User: The target is a SAM domain-containing protein from Protostomia, or possibly one domain of it.

Target sequence: MHVAPAAARCAEPSQWSIEEVVQHISDTDTGLGAYLDLFRRHEIDGKAFLLLNSEMMMKYMGLKLGPVLKLCNIIEKLRARLK

Starting antibody Fv, numbered sequentially along each chain: VH: EVQLVQSGPEVKKPGASIKVSCRASGYTFTDAVITWVRQAPGQGLEWMGWINPYTRATNSAQKFQGRVTMTTDTSTSTAYMEVRSLRSDDTAVYYCARAEFKASTGELDEYWGQGTLVTVSS VL: DIVMTQSPLSLPVTLGQPASISCRSSRGLEDLLGDISLNWFQQRPGQSPRRLIHNVSIRDSGVPDRFSGSGSRTDFTLKISRVEAEDVGVYYCMQSTHSPYTFGQGTKVEIK

Here is the predicted structure of the unmutated complex.
């Protein structure tokens, strides 16, 4: 058995790495697991994640409405933390 | 340098079909969406649809869904748009465009092909 | 379908002076996050269209800062702070919040 240390996620979401974004999505909604590679492929770091809107997720990332609704909720909550 | 080179102009009769090609270079073809827009002579722009070559997702205007097919060939980095059952009001310049979200800068970049004139006349 | 209405449809301008183009949507353009996908395009004579502005006010890469966009909900504006000779052409607003994406009728800018 191999125990890797838990990576501390930066407190400021706009400074998150791509993998920190992916980990946050995975931690928040395990049903979004099928979409995590799209965030890696499009190199969506914390700054980019906070800029996404529904058109960008549907058009550029090819997401269906259901996942987009879930991701919008996650993004909305993260944007609220920045205020 | 990003380039989109479209097939040459075509003259078609009503009832025929046309397949416009859009050959991409200067970027990874599956990283960006291809959008199709047309412009009838002397008129404005009309959105037809987009295709994502990586996810294969599409979105198109309902008025075209019965007779327009958008496809891609990743081995040749080429997007295609076919319009079947052509009518005289399908006479237009057909444009392909590709758009990319640059995560590193947060910017959207968009590049357009030169356009393909399709003339439908009896 | 969301109707985009531009005014004026023809805009003669004097070089070095400001220009302003209005675009109004038939419905609110906010998405689920409250973001608006409102775009502005320029088409110079004999050329393919070029996007200038996305998301109401964000300039695309390489677009001069004399172009600015503003607005909310249903009312949007493109401004050119000092018109230059290369700004001649037709300008279109376009919403991409709701399918089908729709363009305005265009505003022809020409030097008087």
């Amino acid at each position: 058995m191999h125990v890797a240390p838990a990576a501390a996620r930066c407190a400021e979401p706009s400074q998150w790495s791509i993998e920190e974004v992916v980990q946050h999505i995975s931690d928040t909604d395990t049903g979004l697991g099928a979409y995590l590679d799209l965030f890696r492929r499009h190199e969506i770091d914390g700054k980019a994640f906070l800029l996404l809107n529904s058109e960008m997720m549907m058009k550029y990332m090819g997401l269906k409405l259901g996942p987009v609704l879930k991701l919008c909720n996650i993004i909305e909550k993260l944007r609220a933390r920045l205020k | 340098e990003v380039q989109l080179v479209q097939s040459g102009p075509e003259v078609k009769k009503p009832g025929a079909s046309i397949k416009v090609s859009c050959r991409a270079s200067g970027y990874t073809f599956t990283d960006a969406v291809i959008t199709w827009v047309r412009q009838a002579p002397g008129q404005g722009l009309e959105w037809m649809g987009w295709i994502n070559p990586y996810t294969r997702a599409t979105n198109s205007a309902q008025k075209f869904q019965g007779r327009v097919t958008m496809t891609t060939d990743t081995s040749t980095s080429t997007a295609y748009m076919e319009v079947r059952s052509l009518r005289s009001d399908d006479t237009a310049v057909y444009y392909c465009a590709r758009a990319e979200f640059k995560a590193s800068t947060g910017e959207l970049d968009e590049y357009w092909g030169q356009g393909t004139l399709v003339t439908v006349s009896s | 379908d969301i109707v985009m209405t531009q005014s004026p449809l023809s805009l003669p301008v004097t070089l070095g002076q400001p220009a302003s183009i209005s675009c109004r949507s038939s419905r609110g353009l906010e998405d689920l996050l409250g973001d608006i996908s409102l775009n502005w395009f320029q088409q110079r004579p004999g050329q393919s269209p070029r996007r200038l502005i996305h998301n109401v006010s964000i300039r695309d890469s390489g677009v001069p800062d004399r172009f600015s966009g503003s607005g909310s909900r249903t009312d949007f504006t493109l401004k050119i702070s000092r018109v230059e000779a290369e700004d001649v052409g037709v300008y279109y607003c376009m919403q991409s919040t709701h399918s089908p994406y729709t363009f305005g009728q265009g505003t022809k800018v020409e030097i008087k």

Reply: All structures here are computed, so every effect on binding is a prediction rather than a measurement.

User: Claim: the VL S96D variant and the starting design, our parent, bind the target about equally. True or false?

Reply: False; the variant is predicted to bind worse. Ser96 in CDR-L3 hydrogen-bonds to target Glu55, whereas Asp only grazes Glu55 and Lys59. VL Ser37 also loses its bond to Glu55, although VL Tyr101 gains one. Replacing a hydroxyl donor with a negative charge probably suits this acidic neighbour poorly.

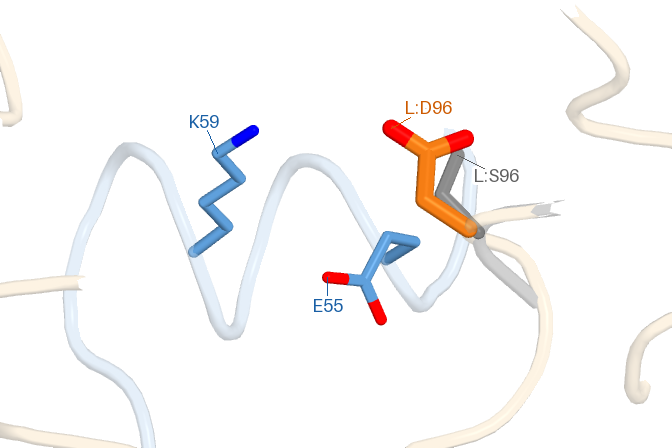
VL S96D near Glu55 and Lys59, with the old side chain gray, the new one orange and target residues blue. Here and below, any dashes link polar atoms that lie close in one sampled model; the text goes by what most predictions agree on, which may be fewer bonds.

User: Characterise the binding outcome of VH A99P.

Reply: Predicted binding is severely impaired. Ala99 in CDR-H3 rests against target Tyr60. The proline variant has no reliable modelled placement, so its contacts are unknown, but the rigid ring may distort the base of the loop.

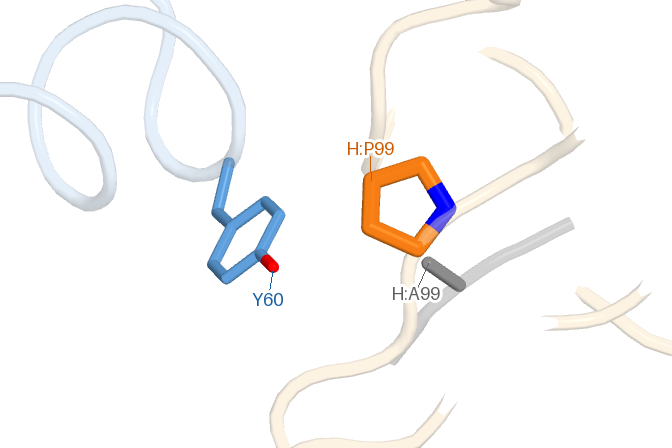
VH A99P beside target Tyr60.

User: Does the VH A99L variant bind more tightly than the parent?

Reply: No, far less tightly, according to the prediction. Leucine might seem a way to extend alanine's contact with target Tyr60, yet no dependable complex emerges. Branched, nonpolar bulk apparently fits badly here.

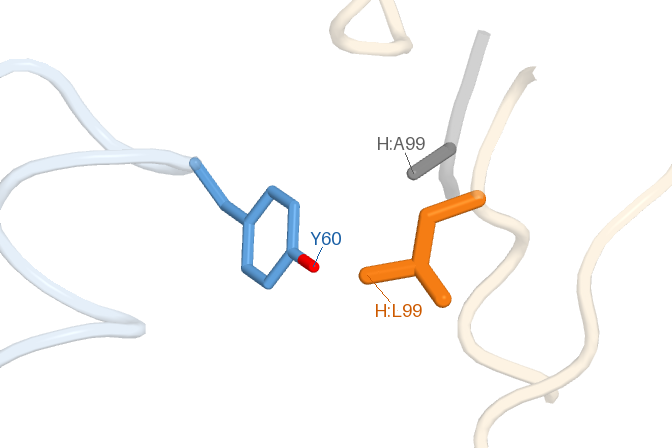
VH A99L next to target Tyr60.

User: Is binding gained or reduced with VH F101V plus VL S37A?

Reply: Greatly reduced, in the model. Phe101 in CDR-H3 lies against target Ile44 and Met56, and Ser37 in CDR-L1 hydrogen-bonds to target Glu55. The variant gives up both an aromatic ring and a hydroxyl, and its position on the target is uncertain. Either loss could be responsible.

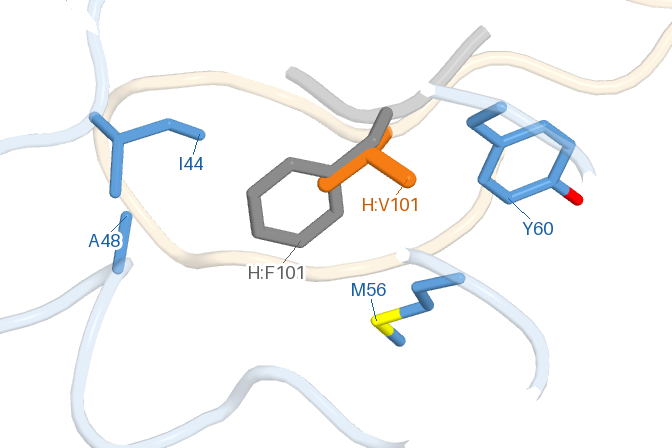
VH F101V with target Ile44, Ala48, Met56 and Tyr60.

User: Predict the direction in which VL L33P with VL S96G shifts affinity.

Reply: Downward; predicted affinity drops. Leu33 in CDR-L1 covers Cys72, Ile75 and Glu76 on a target helix, while Ser96 bonds to target Glu55. Proline could bend the loop and glycine has no hydroxyl, but with no trustworthy structure and two substitutions together, the cause stays open.

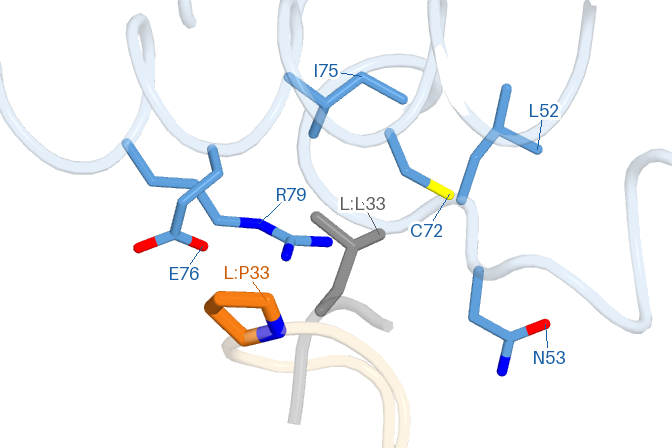
VL L33P near target Asn53, Cys72, Ile75, Glu76 and Arg79.

User: Claim: the VH N52D variant and the parent bind about equally. True or false?

Reply: False; the variant is expected to bind far worse. Asn52 in CDR-H2 hydrogen-bonds to the backbone of target Lys59 and Tyr60. Aspartate has nearly the same shape but lacks the amide's donor group, which this backbone probably requires. The variant's own binding geometry is unresolved.

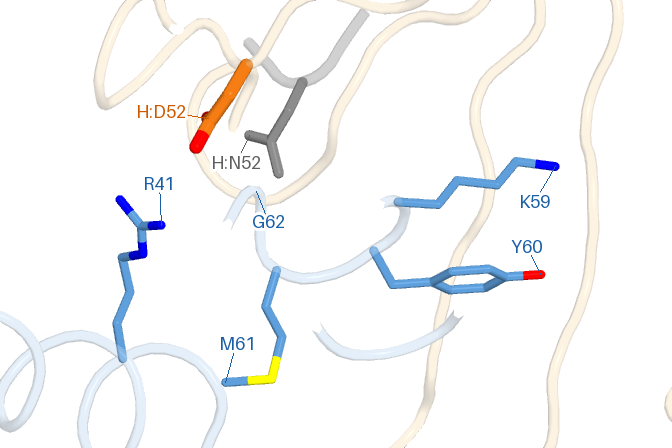
VH N52D by target Lys59, Tyr60, Met61 and Gly62.

User: Characterise the binding outcome of VH A99E.

Reply: Predicted binding is greatly improved, and this variant becomes the parent. Alanine's contact with target Tyr60 gives way to a salt bridge from Glu99 to target Lys59, and VL Leu33 picks up target Asn53. Since leucine and proline fare badly here, the benefit probably comes from a flexible side chain delivering a complementary charge.

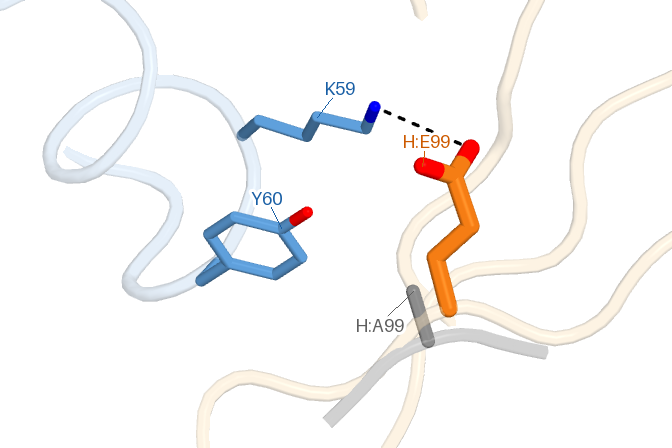
VH A99E with target Lys59 and Tyr60.

User: Does the VL S37R variant bind more tightly than this new parent?

Reply: No, it is predicted to bind much less tightly. Arginine could in principle pair with target Glu55, serine's hydrogen-bond partner, but the modelling finds no convincing arrangement. The site may call for a short donor, with opposite charge alone being insufficient.

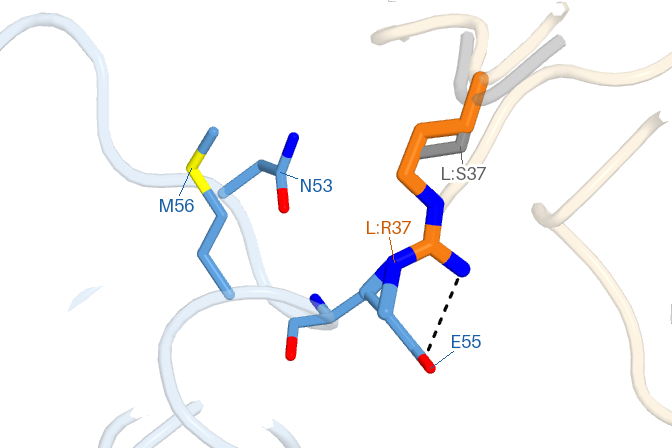
VL S37R near target Asn53, Glu55 and Met56.

User: Is binding gained or reduced with VH F101S?

Reply: Sharply reduced, by prediction. In the current parent, Phe101 nestles among target Ile44, Ala48, Leu52, Met56 and Tyr60. Small, polar serine cannot cover that hydrophobic patch, which likely explains why the complex becomes uncertain. The earlier variant carrying valine here is consistent with a need for a large side chain.

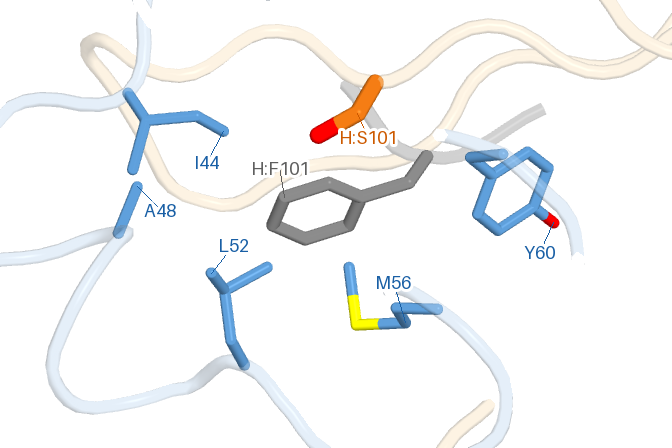
VH F101S among target Ile44, Ala48, Leu52, Met56 and Tyr60.

User: Predict the direction in which VH W50E with VH N52L shifts affinity.

Reply: Steeply downward; affinity likely falls a long way. Trp50 in CDR-H2 lies across target Met58 and Lys59, and Asn52 bonds to the adjoining target backbone. Glutamate lacks the broad ring, and leucine's side chain cannot hydrogen-bond. No reliable structure results, and the two effects cannot be separated.

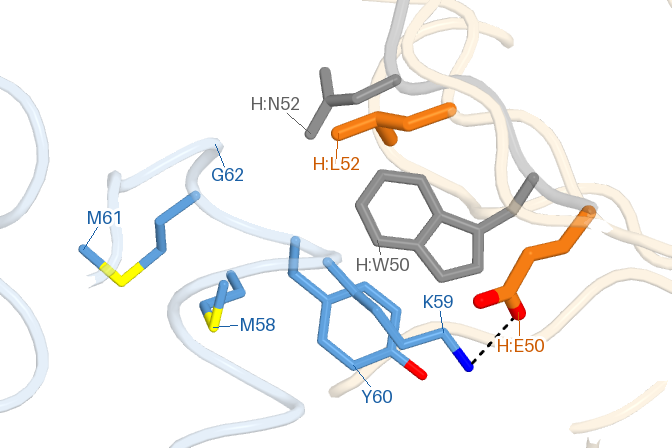
VH W50E and N52L along target Met58 through Gly62.

User: Claim: the variant with VL D31W and VL D35S binds about as well as the parent. True or false?

Reply: False; its predicted binding is far worse. In CDR-L1, Trp31 still touches and hydrogen-bonds to target Ser54 but loses aspartate's bond to that residue's backbone. Ser35 stays against target Asn53 but gives up the salt bridge to target Arg79.

The interface shifts elsewhere too. VH Phe101 leaves target Ile44 and Ala48, and VL Leu33 leaves Asn53. A new hydrogen bond from VH Glu99 to target Tyr60 and a contact between VL Leu32 and Ser54 apparently do not compensate. Neither substitution can be singled out.

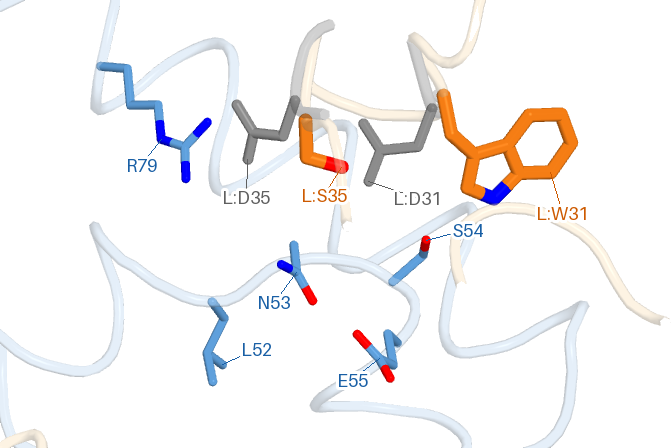
VL D31W and D35S near target Asn53, Ser54, Glu55 and Arg79.

User: Characterise the binding outcome of VL S37G.

Reply: Binding is heavily impaired in the prediction. Glycine loses the hydrogen bond to target Glu55 and makes no lasting contact in its place. VL Leu33 also slips off target Asn53, while VH Leu108 gains target Met56. Together with the arginine and alanine variants, this suggests that serine's small hydroxyl matters.

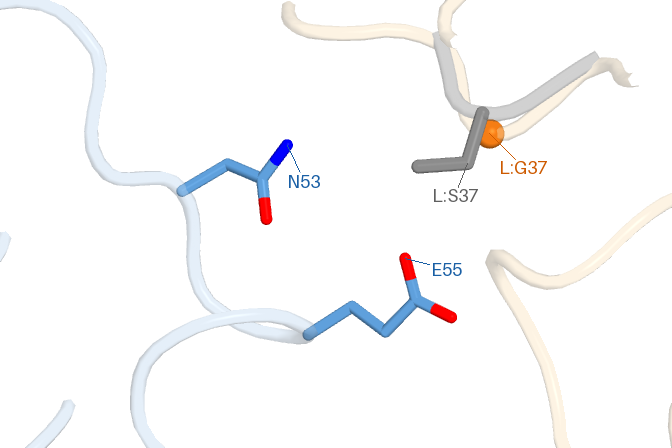
VL S37G beside target Asn53 and Glu55.

User: Does the variant with VH N52F and VH L108N bind more tightly than the parent?

Reply: No, far less tightly, as modelled, and its placement is unclear. Phenylalanine cannot reproduce Asn52's bonds to the target backbone at Lys59 and Tyr60, while asparagine replaces the nonpolar Leu108 that CDR-H3 sets against Tyr60. Each variant that replaces Asn52 fares badly, but L108N's share is unknown.

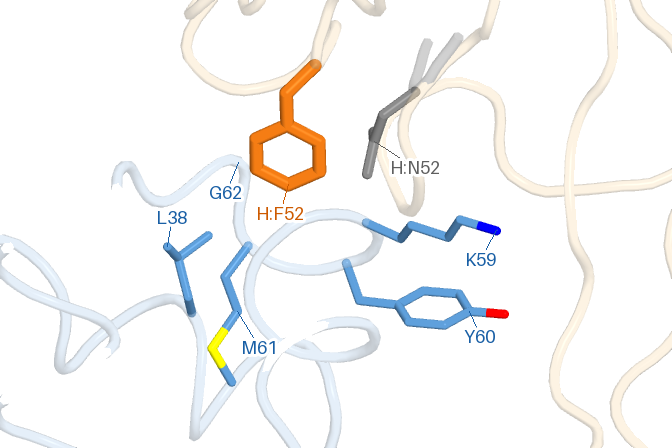
VH N52F near target Leu38, Lys59, Tyr60 and Gly62.

User: Is binding gained or reduced with VH T30D?

Reply: Neither; predicted binding is about unchanged, and the parent stays. Thr30 in CDR-H1 hydrogen-bonds to target Arg41 through both backbone and side chain. Aspartate keeps only the backbone bond and forms no salt bridge, so threonine's hydroxyl seems dispensable.

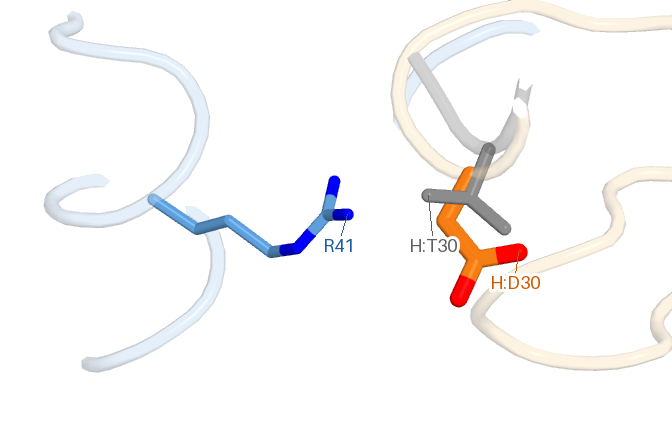
VH T30D next to target Arg41.

User: Predict the direction in which VH E99A with VL E30D shifts affinity.

Reply: Strongly downward; expected affinity drops a great deal. Ala99 returns to target Tyr60, and the salt bridge to target Lys59 disappears. VL Leu33 loses target Asn53, while VH Leu108 gains target Met56. VL position 30 has no persistent target contact with either acid. Because A99E alone brings a large predicted gain, its reversal is the likelier cause.

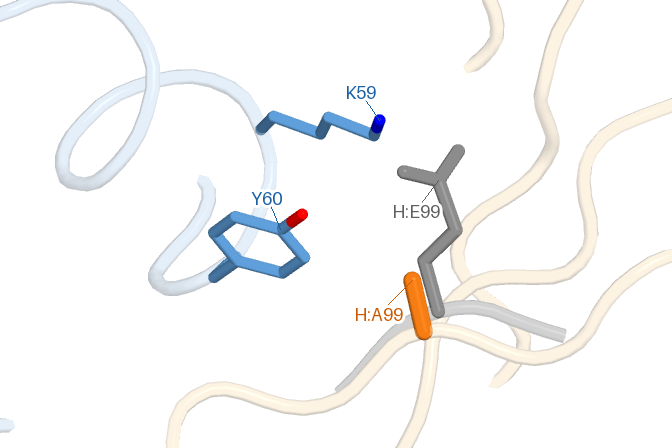
VH E99A with target Lys59 and Tyr60.

User: Claim: the variant with VH D31L and VH G106L binds about as well as the parent. True or false?

Reply: False; it is predicted to bind better and becomes the parent. In CDR-H1, Leu31 trades aspartate's salt bridge with target Arg41 for packing against the same residue. In CDR-H3, Gly106 only brushes target Leu51, whereas Leu106 settles against Lys47, Ala48 and Leu51. Burying more of that helix is a plausible benefit, though neither substitution is tested alone.

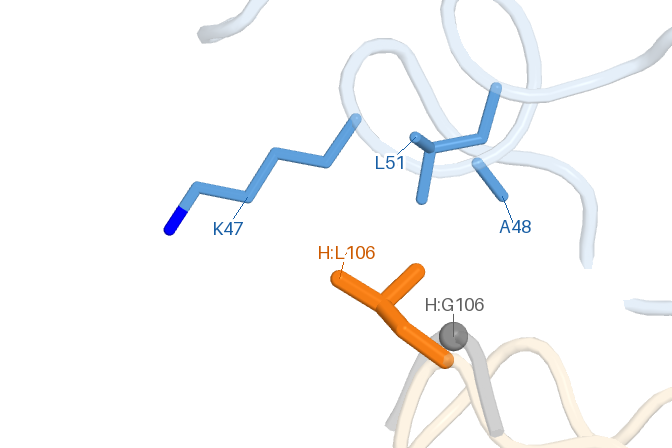
VH G106L against target Lys47, Ala48 and Leu51.

User: Characterise the binding outcome of VH S104R.

Reply: Predicted binding is improved, and the substitution is kept. Ser104 in CDR-H3 has no stable contact with the target. Arginine reaches Glu43 in a target loop, lying against it and forming a salt bridge. Its length and charge probably add an interaction that serine cannot make.

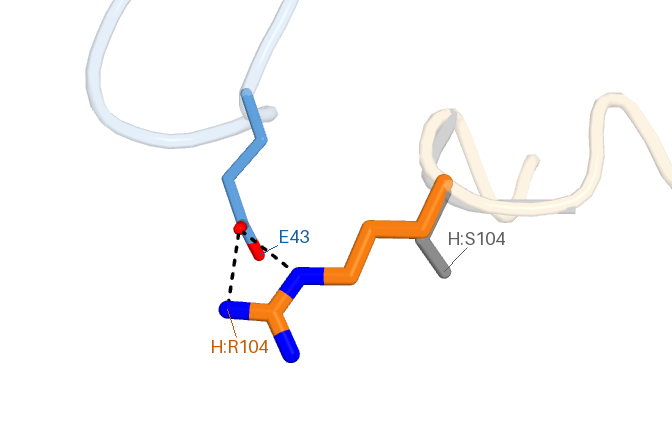
VH S104R with target Glu43.

User: Which design is best overall?

Reply: This last variant, carrying VH D31L, A99E, S104R and G106L with VL unchanged. It is predicted to bind far better than the starting design, and its interface is modelled with confidence.

Final sequences: VH: EVQLVQSGPEVKKPGASIKVSCRASGYTFTLAVITWVRQAPGQGLEWMGWINPYTRATNSAQKFQGRVTMTTDTSTSTAYMEVRSLRSDDTAVYYCAREEFKARTLELDEYWGQGTLVTVSS VL: DIVMTQSPLSLPVTLGQPASISCRSSRGLEDLLGDISLNWFQQRPGQSPRRLIHNVSIRDSGVPDRFSGSGSRTDFTLKISRVEAEDVGVYYCMQSTHSPYTFGQGTKVEIK

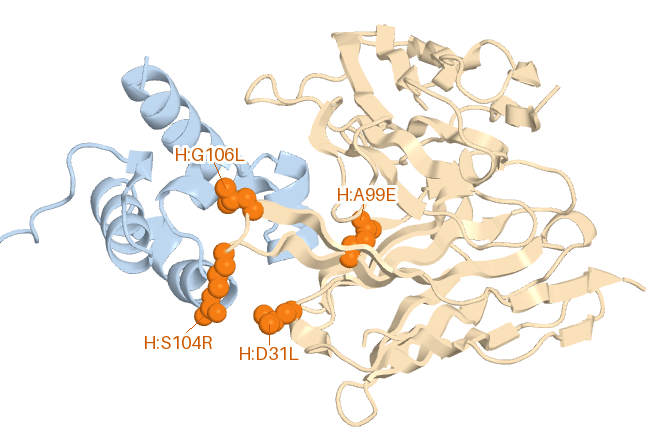
The final complex, with the target pale blue, the binder pale orange and side chains that differ from the start as orange spheres.

User: What does this target want from a binder?

Reply: The predictions favor long, complementary charged side chains at two CDR-H3 positions: VH Glu99 for target Lys59 and VH Arg104 for target Glu43. They also favor a large hydrophobic residue, VH Phe101, on the patch around target Ile44, Met56 and Tyr60. Leucines at VH 31 and 106 help as a pair, covering target Arg41 and the helix from Lys47 to Leu51.

Short polar side chains are preferred where geometry appears tight: VH Asn52 for the target backbone at Lys59 and Tyr60, and VL Ser37 and Ser96 for target Glu55. VH Trp50 and Leu108 and VL Asp31, Leu33 and Asp35 are sensible to keep, although they are changed only in pairs. VH position 30 accepts either threonine or aspartate.

The predictions argue against proline or leucine at VH 99, shrinking VH Phe101, replacing VH Asn52 even with aspartate, and putting an acid, a bulky arginine or a glycine in place of the serines facing target Glu55.